# A minibinder against a MarR-type helix-turn-helix protein

The target was an HTH marR-type domain-containing protein from Roseobacteraceae, and the sequence used may be just one domain of it.

Target sequence: MPVPTRVTDDGVRVIDINVYAPYFLASINSSLSRGASALYQSEFGVGVTEWRVLSWIATEPGCGAARICDGIAIDKGAVSRAITRLETMGLLSATPAANDPRRKYLTLTEAGFDLHARMMEVALEREIELLDGVDPKDYEAFLRVMRKLRANVKHL

Starting minibinder, 66 residues: EKTAKEIAQSILAELRRSLKKLSEVYTEKSKEKMLEKYRKFLYRLLKDAGYSEEEIAKKLKEIFSQ

The two are predicted to dock like this:
Amino acid sequence: MPVPTRVTDDGVRVIDINVYAPYFLASINSSLSRGASALYQSEFGVGVTEWRVLSWIATEPGCGAARICDGIAIDKGAVSRAITRLETMGLLSATPAANDPRRKYLTLTEAGFDLHARMMEVALEREIELLDGVDPKDYEAFLRVMRKLRANVKHL
Amino acid sequence: EKTAKEIAQSILAELRRSLKKLSEVYTEKSKEKMLEKYRKFLYRLLKDAGYSEEEIAKKLKEIFSQ
């Protein structure tokens, strides 16, 4: 594996962003997030955080806010504000548990599923555009690498 | 103050409508995985609310047969 460093004209050893995987991940995610945020806000009136929360609840009904924070690695305050906004819009229900009123079951309403489906269509279209010109074999290899990195990052 | 059964019935009523929408927007394969997660959640909810296994089976069969 090549070392992800280079030497500047002044003789200083630095990270080479063209071969340093964390720079790629951070840069690409930042650009994707900005584009998605602008698009979702203009078309649906919600942001990327609301999209991620809706998506999580769609696949894990009845989960609580703590589970979402862990699952999408987002600040608890941001998740709480997104839940409140989505509830106010009638897109999710937060129902207190009878045996522990601090615990809430989060489920999508009919309107919440409808919005999620429309946003997912946009997200899948963006995925197709992101992968334009990528050879299928390279894409399969990329996904294998991504899954390994996802597993390894849990230990950092 | 709502009882555990009243809470469970409220969630069931909301999810009945939501699960109809799910069938309209997801592929058959993806829908099966999501429906199983909903079934597991509802089973736990109903069990914790005090319903018998027979009552739970009947309620789950009713909601997932539509």
């Amino acid at each position: 594996m090549p070392v992800p460093t280079r030497v500047t004209d002044d003789g200083v050893r630095v990270i080479d962003i063209n071969v340093y995987a964390p720079y790629f991940l951070a840069s690409i995610n930042s650009s994707l997030s900005r584009g998605a945020s602008a698009l979702y806000q203009s078309e649906f009136g919600v942001g990327v955080t609301e999209w991620r929360v809706l998506s999580w609840i769609a696949t894990e009904p009845g989960c609580g806010a703590a589970r979402i924070c862990d699952g999408i690695a987002i600040d608890k305050g941001a998740v709480s504000r997104a839940i409140t906004r989505l509830e106010t819009m009638g897109l999710l229900s937060a129902t207190p548990a009878a045996n522990d009123p601090r615990r809430k079951y989060l489920t999508l309403t009919e309107a919440g599923f409808d919005l999620h489906a429309r946003m997912m269509e946009v997200a899948l279209e963006r995925e197709i555009e992101l992968l334009d010109g990528v050879d299928p074999k390279d894409y399969e290899a990329f996904l294998r690498v991504m899954r390994k990195l996802r597993a390894n990052v849990k230990h950092l | 103050e709502k009882t555990a059964k009243e809470i469970a019935q409220s969630i069931l009523a909301e999810l009945r409508r939501s699960l109809k929408k799910l069938s309209e927007v997801y592929t058959e394969k993806s829908k099966e995985k999501m429906l199983e997660k909903y079934r597991k959640f509802l089973y736990r909810l109903l069990k914790d609310a005090g319903y018998s296994e027979e009552e739970i089976a009947k309620k789950l069969k009713e909601i997932f047969s539509q």

The site on the target took in strand residues T95, Y105, T107 and L108, loop residues such as P61, G62, A98, N99, R103 and T109, and helical residues including T59, E110, F113, D114 and A117. All structures and outcomes here were computed predictions, and none was checked by experiment. Each round made one edit to the current lead, meaning the best design so far, and was judged against it.

## Along the binder's first and second helices

In round 1, A to S at position 49 was predicted to be neutral for binding. The starting design had no reliable placement on the target, and adding a hydroxyl to its second helix did not give it one. Like any edit that only matched the current lead, it was not kept.

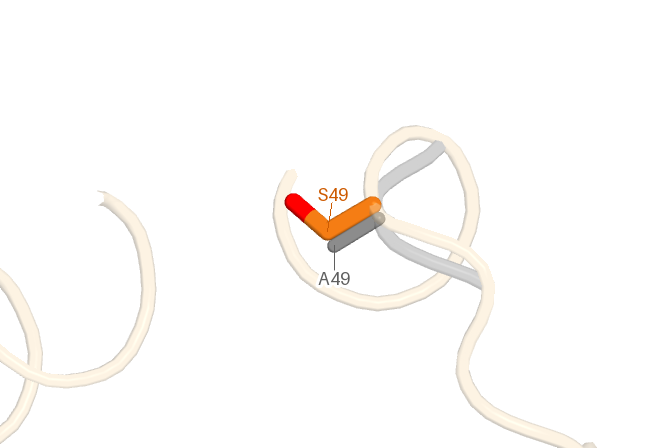
A to S at position 49, with the old side chain gray and the new one orange; target residues, blue in close-ups, were too distant to draw here. Throughout, dashed lines are the polar contacts of just the one model drawn; the description keeps to bonds found in a majority of the models.

Once F to S at position 41 was made in round 2, the binder was expected to grip the target more loosely than the current lead. Neither design docked convincingly, so no contact could be blamed, though serine removed a large nonpolar surface from the second helix.

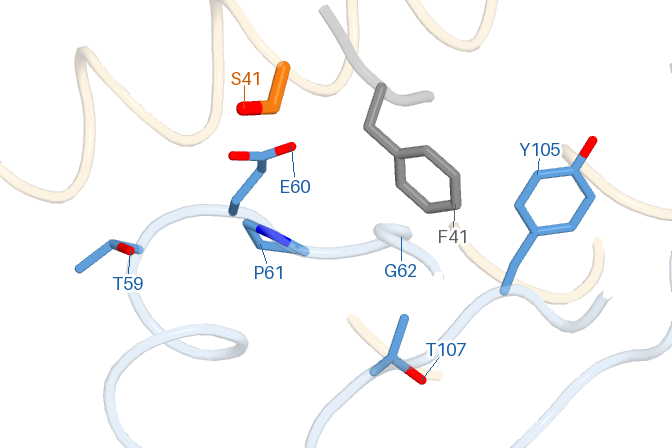
F to S at position 41, with target residues T59, P61, G62, Y105 and T107.

Following I to H at position 11 in round 3, the target was predicted to be bound less well. A polar ring replaced a branched hydrocarbon in the first helix, but both placements were too uncertain to show why that mattered.

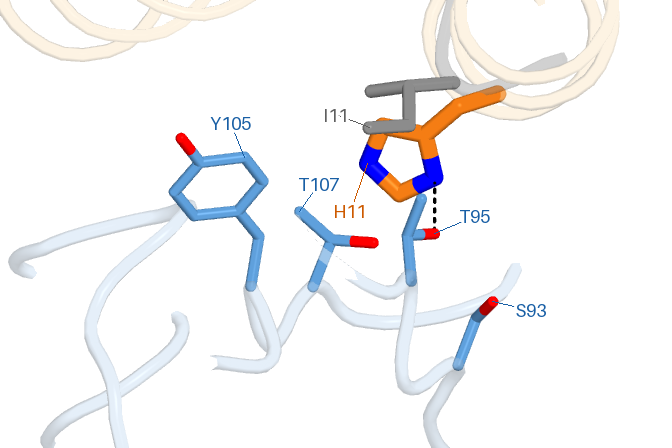
I to H at position 11, with target residues S93, T95, Y105 and T107.

In round 4, E to D at position 14 was predicted to make little difference to binding. The first helix kept its negative charge here on a shorter side chain, and the binder still lacked a definite position on the target.

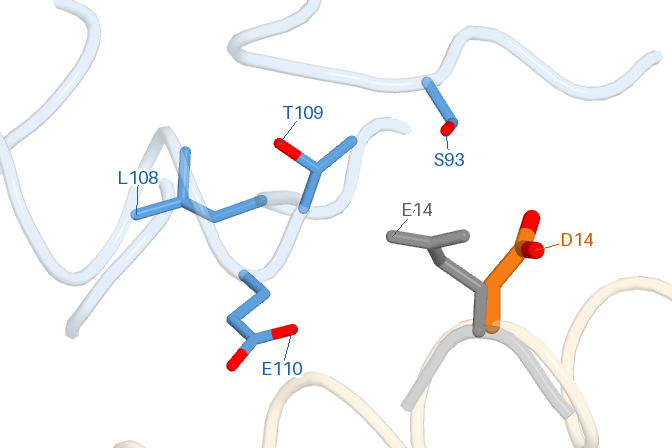
E to D at position 14, with target residues S93, L108, T109 and E110.

With S to M at position 18 in round 5, the binder was expected to hold the target more loosely. Methionine put a long, flexible, nonpolar side chain on the first helix, and the docking remained unresolved.

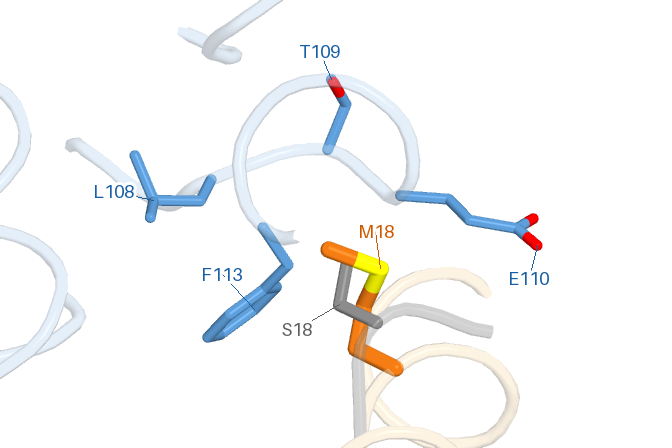
S to M at position 18, with target residues L108, T109, E110 and F113.

Following S to A at position 18 in round 6, the target was predicted to be bound better, and this design became the current lead. The binder now took up a well-defined position, with its A18 resting against target T109 and F113. Alanine favors a helix more than serine does and has no hydroxyl to bury. Since methionine had done worse than serine, the position probably needed a side chain that was small as well as nonpolar.

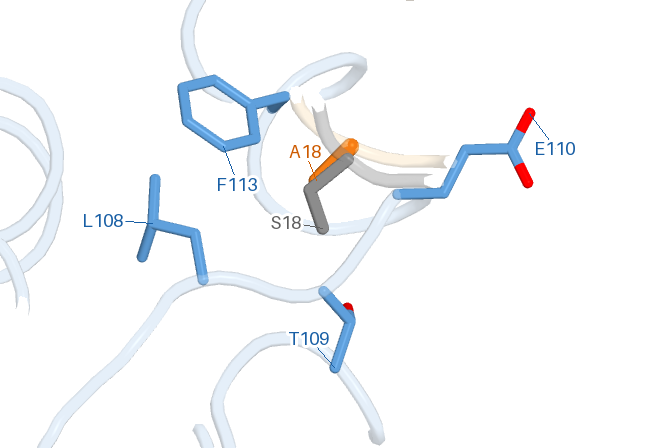
S to A at position 18, with target residues L108, T109, E110 and F113.

## The first helix and the target's strands

In round 7, I to Y at position 11 was predicted to be detrimental to binding. In the current lead, binder I11 lay against target strand residues T95 and Y105. With tyrosine the binder could no longer be placed reliably, perhaps because of the larger ring or its hydroxyl.

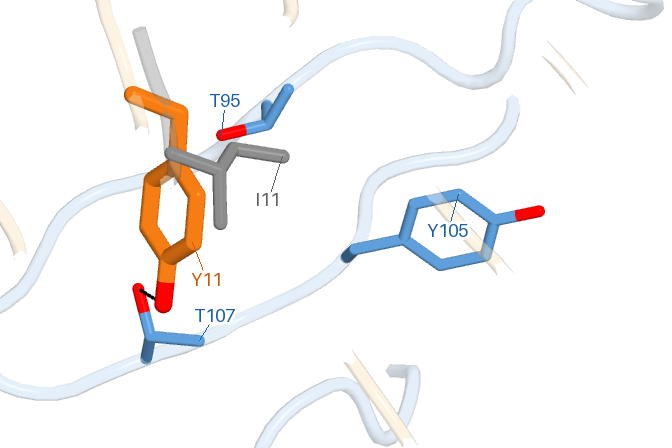
I to Y at position 11, with target residues T95, Y105 and T107.

Once I to F at position 11 was made in round 8, the modelled grip was looser than the current lead's. The fit against target T95 and Y105 again gave way to uncertain docking. Phenylalanine has no hydroxyl, so ring shape and bulk seemed a likelier problem than polarity.

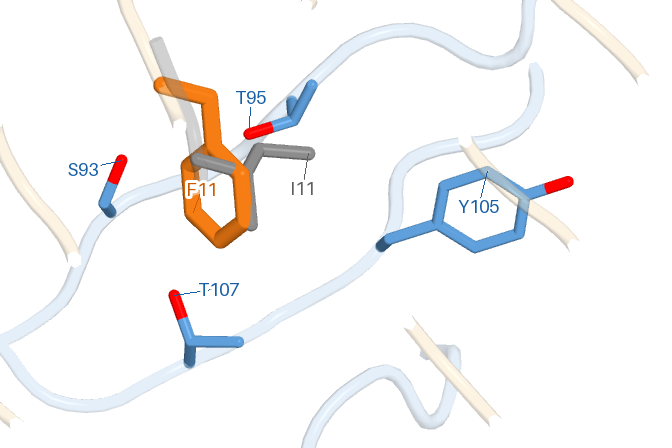
I to F at position 11, with target residues S93, T95, Y105 and T107.

Following L to P at position 15 in round 9, the target was predicted to be bound far worse. Binder L15 had leaned on target T107, whereas the variant had no settled placement. Proline lacks the backbone NH needed for helical hydrogen bonding, so it probably distorted the first helix as well as removing the leucine's contact.

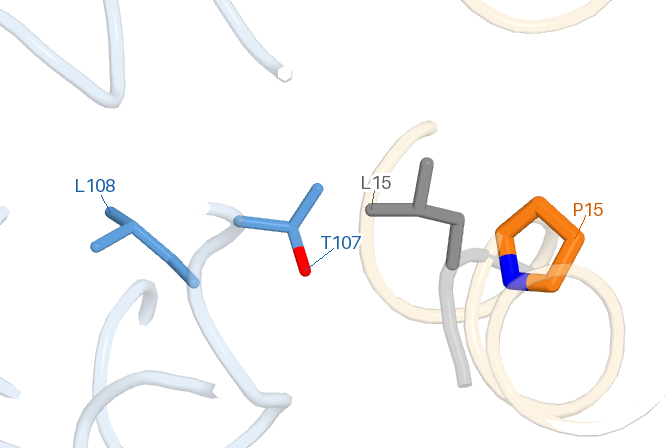
L to P at position 15, with target residues T107 and L108.

In round 10, E to F at position 14 was predicted to be severely detrimental to binding. Binder E14 had sat against target T109, and phenylalanine left the docking undefined. A bulky nonpolar ring may have suited this polar spot poorly. That would fit the tolerance of aspartate, although aspartate was tried in a design with no clear placement.

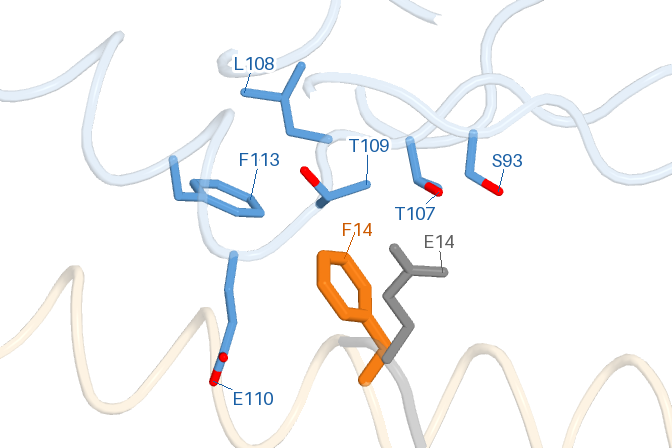
E to F at position 14, with target residues T107, L108, T109, E110 and F113.

## The binder's loop and the length of the first helix

With V to T at position 25 in round 11, the binder was expected to grip about as tightly as the current lead. V25, in the binder's loop, had touched target A117, while the similarly shaped but more polar threonine made no consistent contact. That nonpolar touch apparently contributed little.

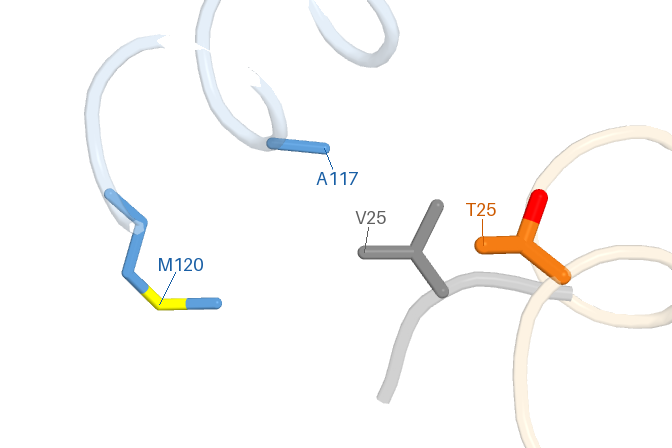
V to T at position 25, with target residues A117 and M120.

Following I to H at position 11 in round 12, now in the design carrying A18, predicted binding was worse. Isoleucine's fit against target T95 and Y105 was replaced by an uncertain placement. Histidine, tyrosine and phenylalanine had all fallen short, suggesting that this strand surface preferred a branched aliphatic side chain to a flat ring.

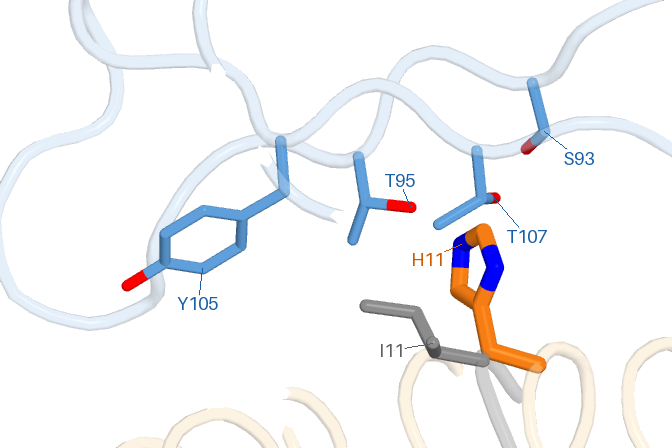
I to H at position 11, with target residues S93, T95, Y105 and T107.

In round 13, I to D at position 7 was predicted to harm binding. Binder I7 had covered A98 in a target loop, and the aspartate variant did not dock convincingly. A carboxylate is a poor partner for a methyl group, and aspartate may also have weakened the helix.

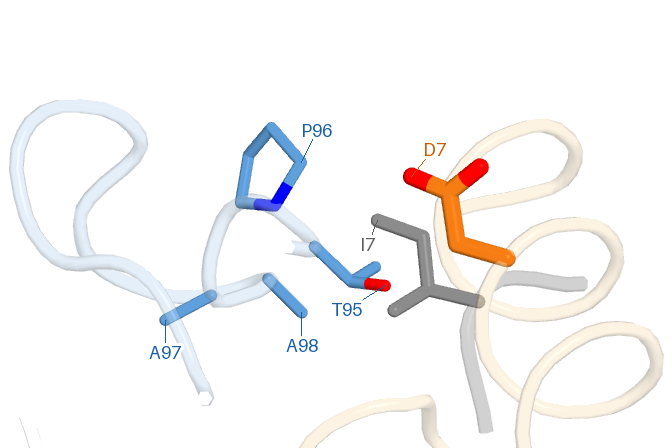
I to D at position 7, with target residues T95, P96, A97 and A98.

Once R to Q at position 17 was made in round 14, the expected grip was about the same as the current lead's. Both side chains only grazed target E110, and binder I7 picked up a contact with target A97. The positive charge seemed to add little in this arrangement, and the current lead kept its arginine.

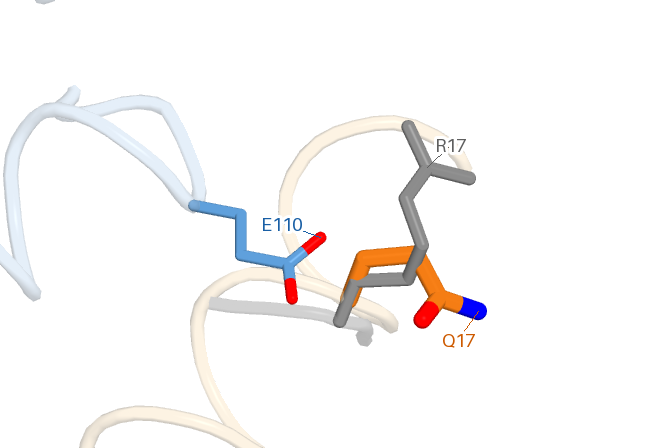
R to Q at position 17, with target residue E110.

Following A to G at position 4 in round 15, the target was predicted to be bound less well. Binder A4 had only brushed target A98, yet glycine cost the binder its defined placement. So light a contact hardly explained the result, and glycine's flexibility may instead have frayed the start of the helix.

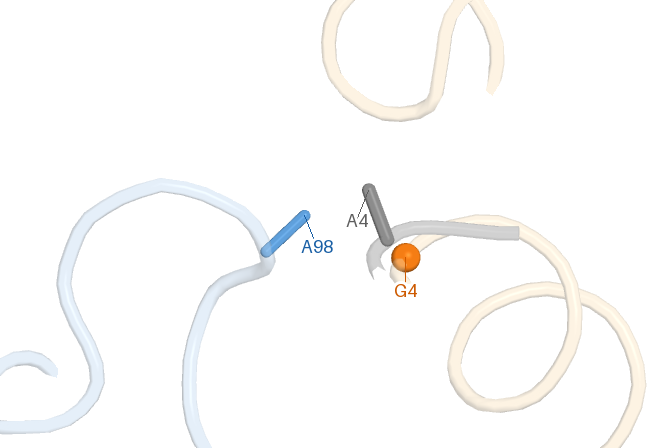
A to G at position 4, with target residue A98.

## The second helix over target P61 and Y105

In round 16, K to T at position 37 was predicted to be neutral for binding. Binder K37 had made glancing contact with target T59 and P61, whereas threonine settled against P61. The closer packing brought no overall gain, so lysine stayed.

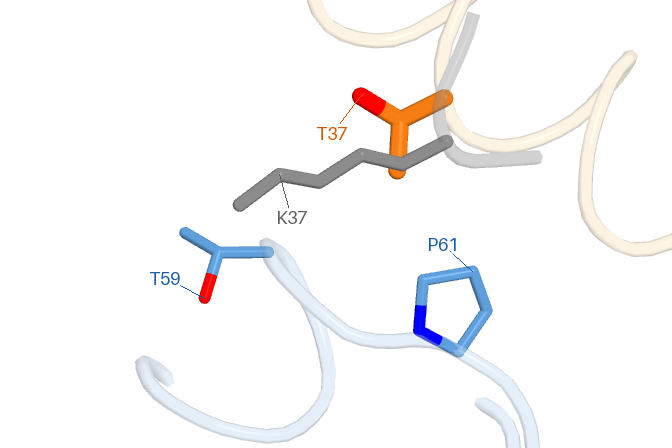
K to T at position 37, with target residues T59 and P61.

With F to R at position 41 in round 17, the binder was expected to grip far more loosely than the current lead. Its F41 had nestled among target P61, G62, Y105 and T107, and arginine left no dependable placement. Together with the earlier serine result, this suggested that the patch needed a large nonpolar side chain spanning loop and strand.

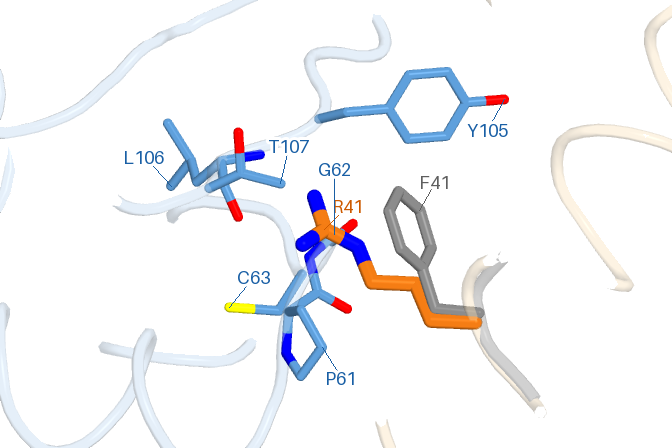
F to R at position 41, laid onto the earlier design's pose, with target residues P61, G62, Y105 and T107.

Following L to N at position 45 in round 18, the target was predicted to be bound far worse. Binder L45, one helical turn from F41, had lain against target Y105, and the variant's docking was unresolved. Asparagine is polar and a weaker helix former, so it probably broke up the nonpolar face presented to that tyrosine.

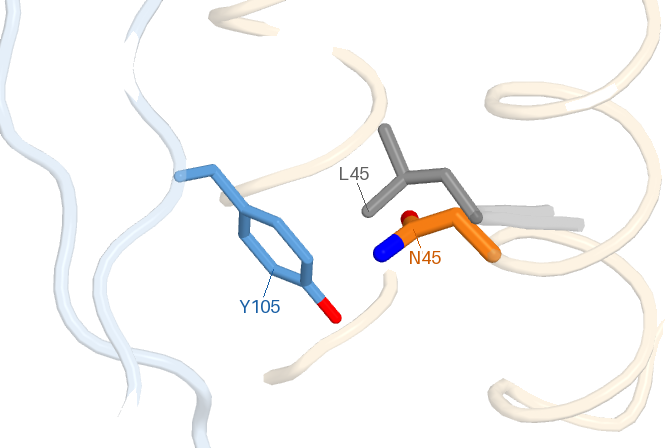
L to N at position 45, laid onto the earlier design's pose, with target residue Y105.

## The binder's loop beside target F113 and D114

In round 19, L to E at position 22 was predicted to be highly beneficial for binding, and this design became the current lead. Binder L22 had rested on target F113, whereas E22 lay near the similarly charged target D114. That pairing should repel, so the local contact did not explain the gain.

The binder as a whole also shifted. Its I11 left target T95 and Y105 for T107, and its I7 came away from target A98. Binder E14 gained a hydrogen bond to the backbone of target E110, while also approaching that residue's negative charge. The benefit may have come from this new seating, but no individual contact could be credited.

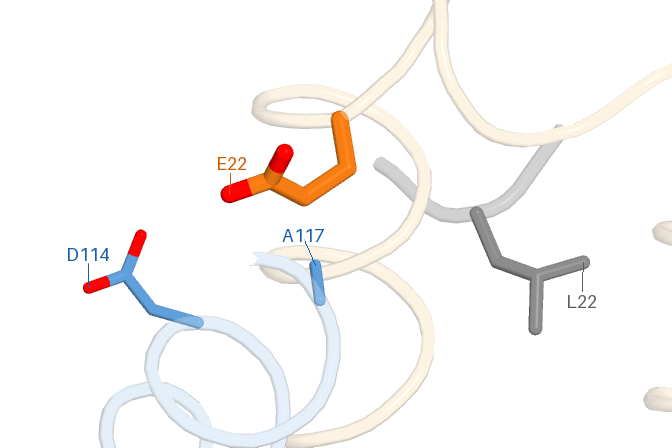
L to E at position 22, with the old binder laid onto the new pose and target residues D114 and A117.

## The whole interface

The best design carried S to A at position 18 and L to E at position 22. It was predicted to bind far better than the start, with a confidently modelled interface.

Final sequence: EKTAKEIAQSILAELRRALKKESEVYTEKSKEKMLEKYRKFLYRLLKDAGYSEEEIAKKLKEIFSQ

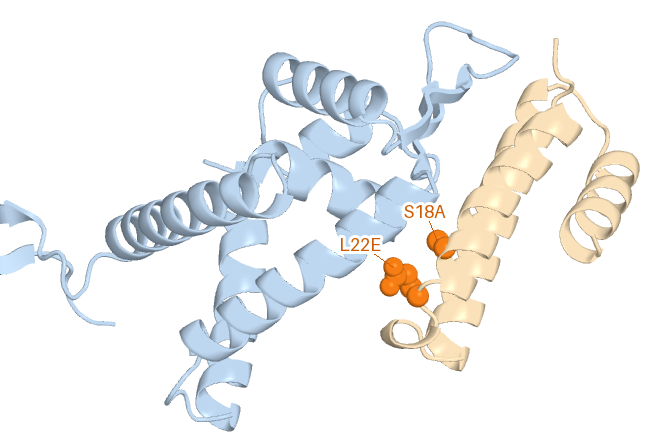
The whole final complex, with the target pale blue, the binder pale orange and its changed side chains, A18 and E22, as orange spheres.

The predictions favored a nonpolar center on the binder's second helix: an aromatic F41 against target P61, G62, Y105 and T107, and an aliphatic L45 on target Y105. Binder Y38, never edited, also met target P61. On the first helix they favored a branched I11 on target T107, with L15 and a small A18 against target F113. A polar E14 lay against target T109 and bonded to the backbone of target E110.

Polar contacts ringed this center. Binder K37 and R44 hydrogen-bonded to the backbones of target T59 and G62 respectively, and binder R17 formed a salt bridge with target E110. Binder D48 hydrogen-bonded to target N99 and Y105 and paired with target R103, which also lay near the like charge of binder R44. Positions 44 and 48 went untested, while 17, 25 and 37 each tolerated an edit before the binder shifted.

Overall, the predictions favored helices with closely fitted nonpolar side chains, and glutamate over leucine at loop position 22. They argued against rings at binder positions 11 and 14, a long side chain at 18, polar or charged replacements at 7, 41 and 45, and helix-weakening glycine at 4 or proline at 15.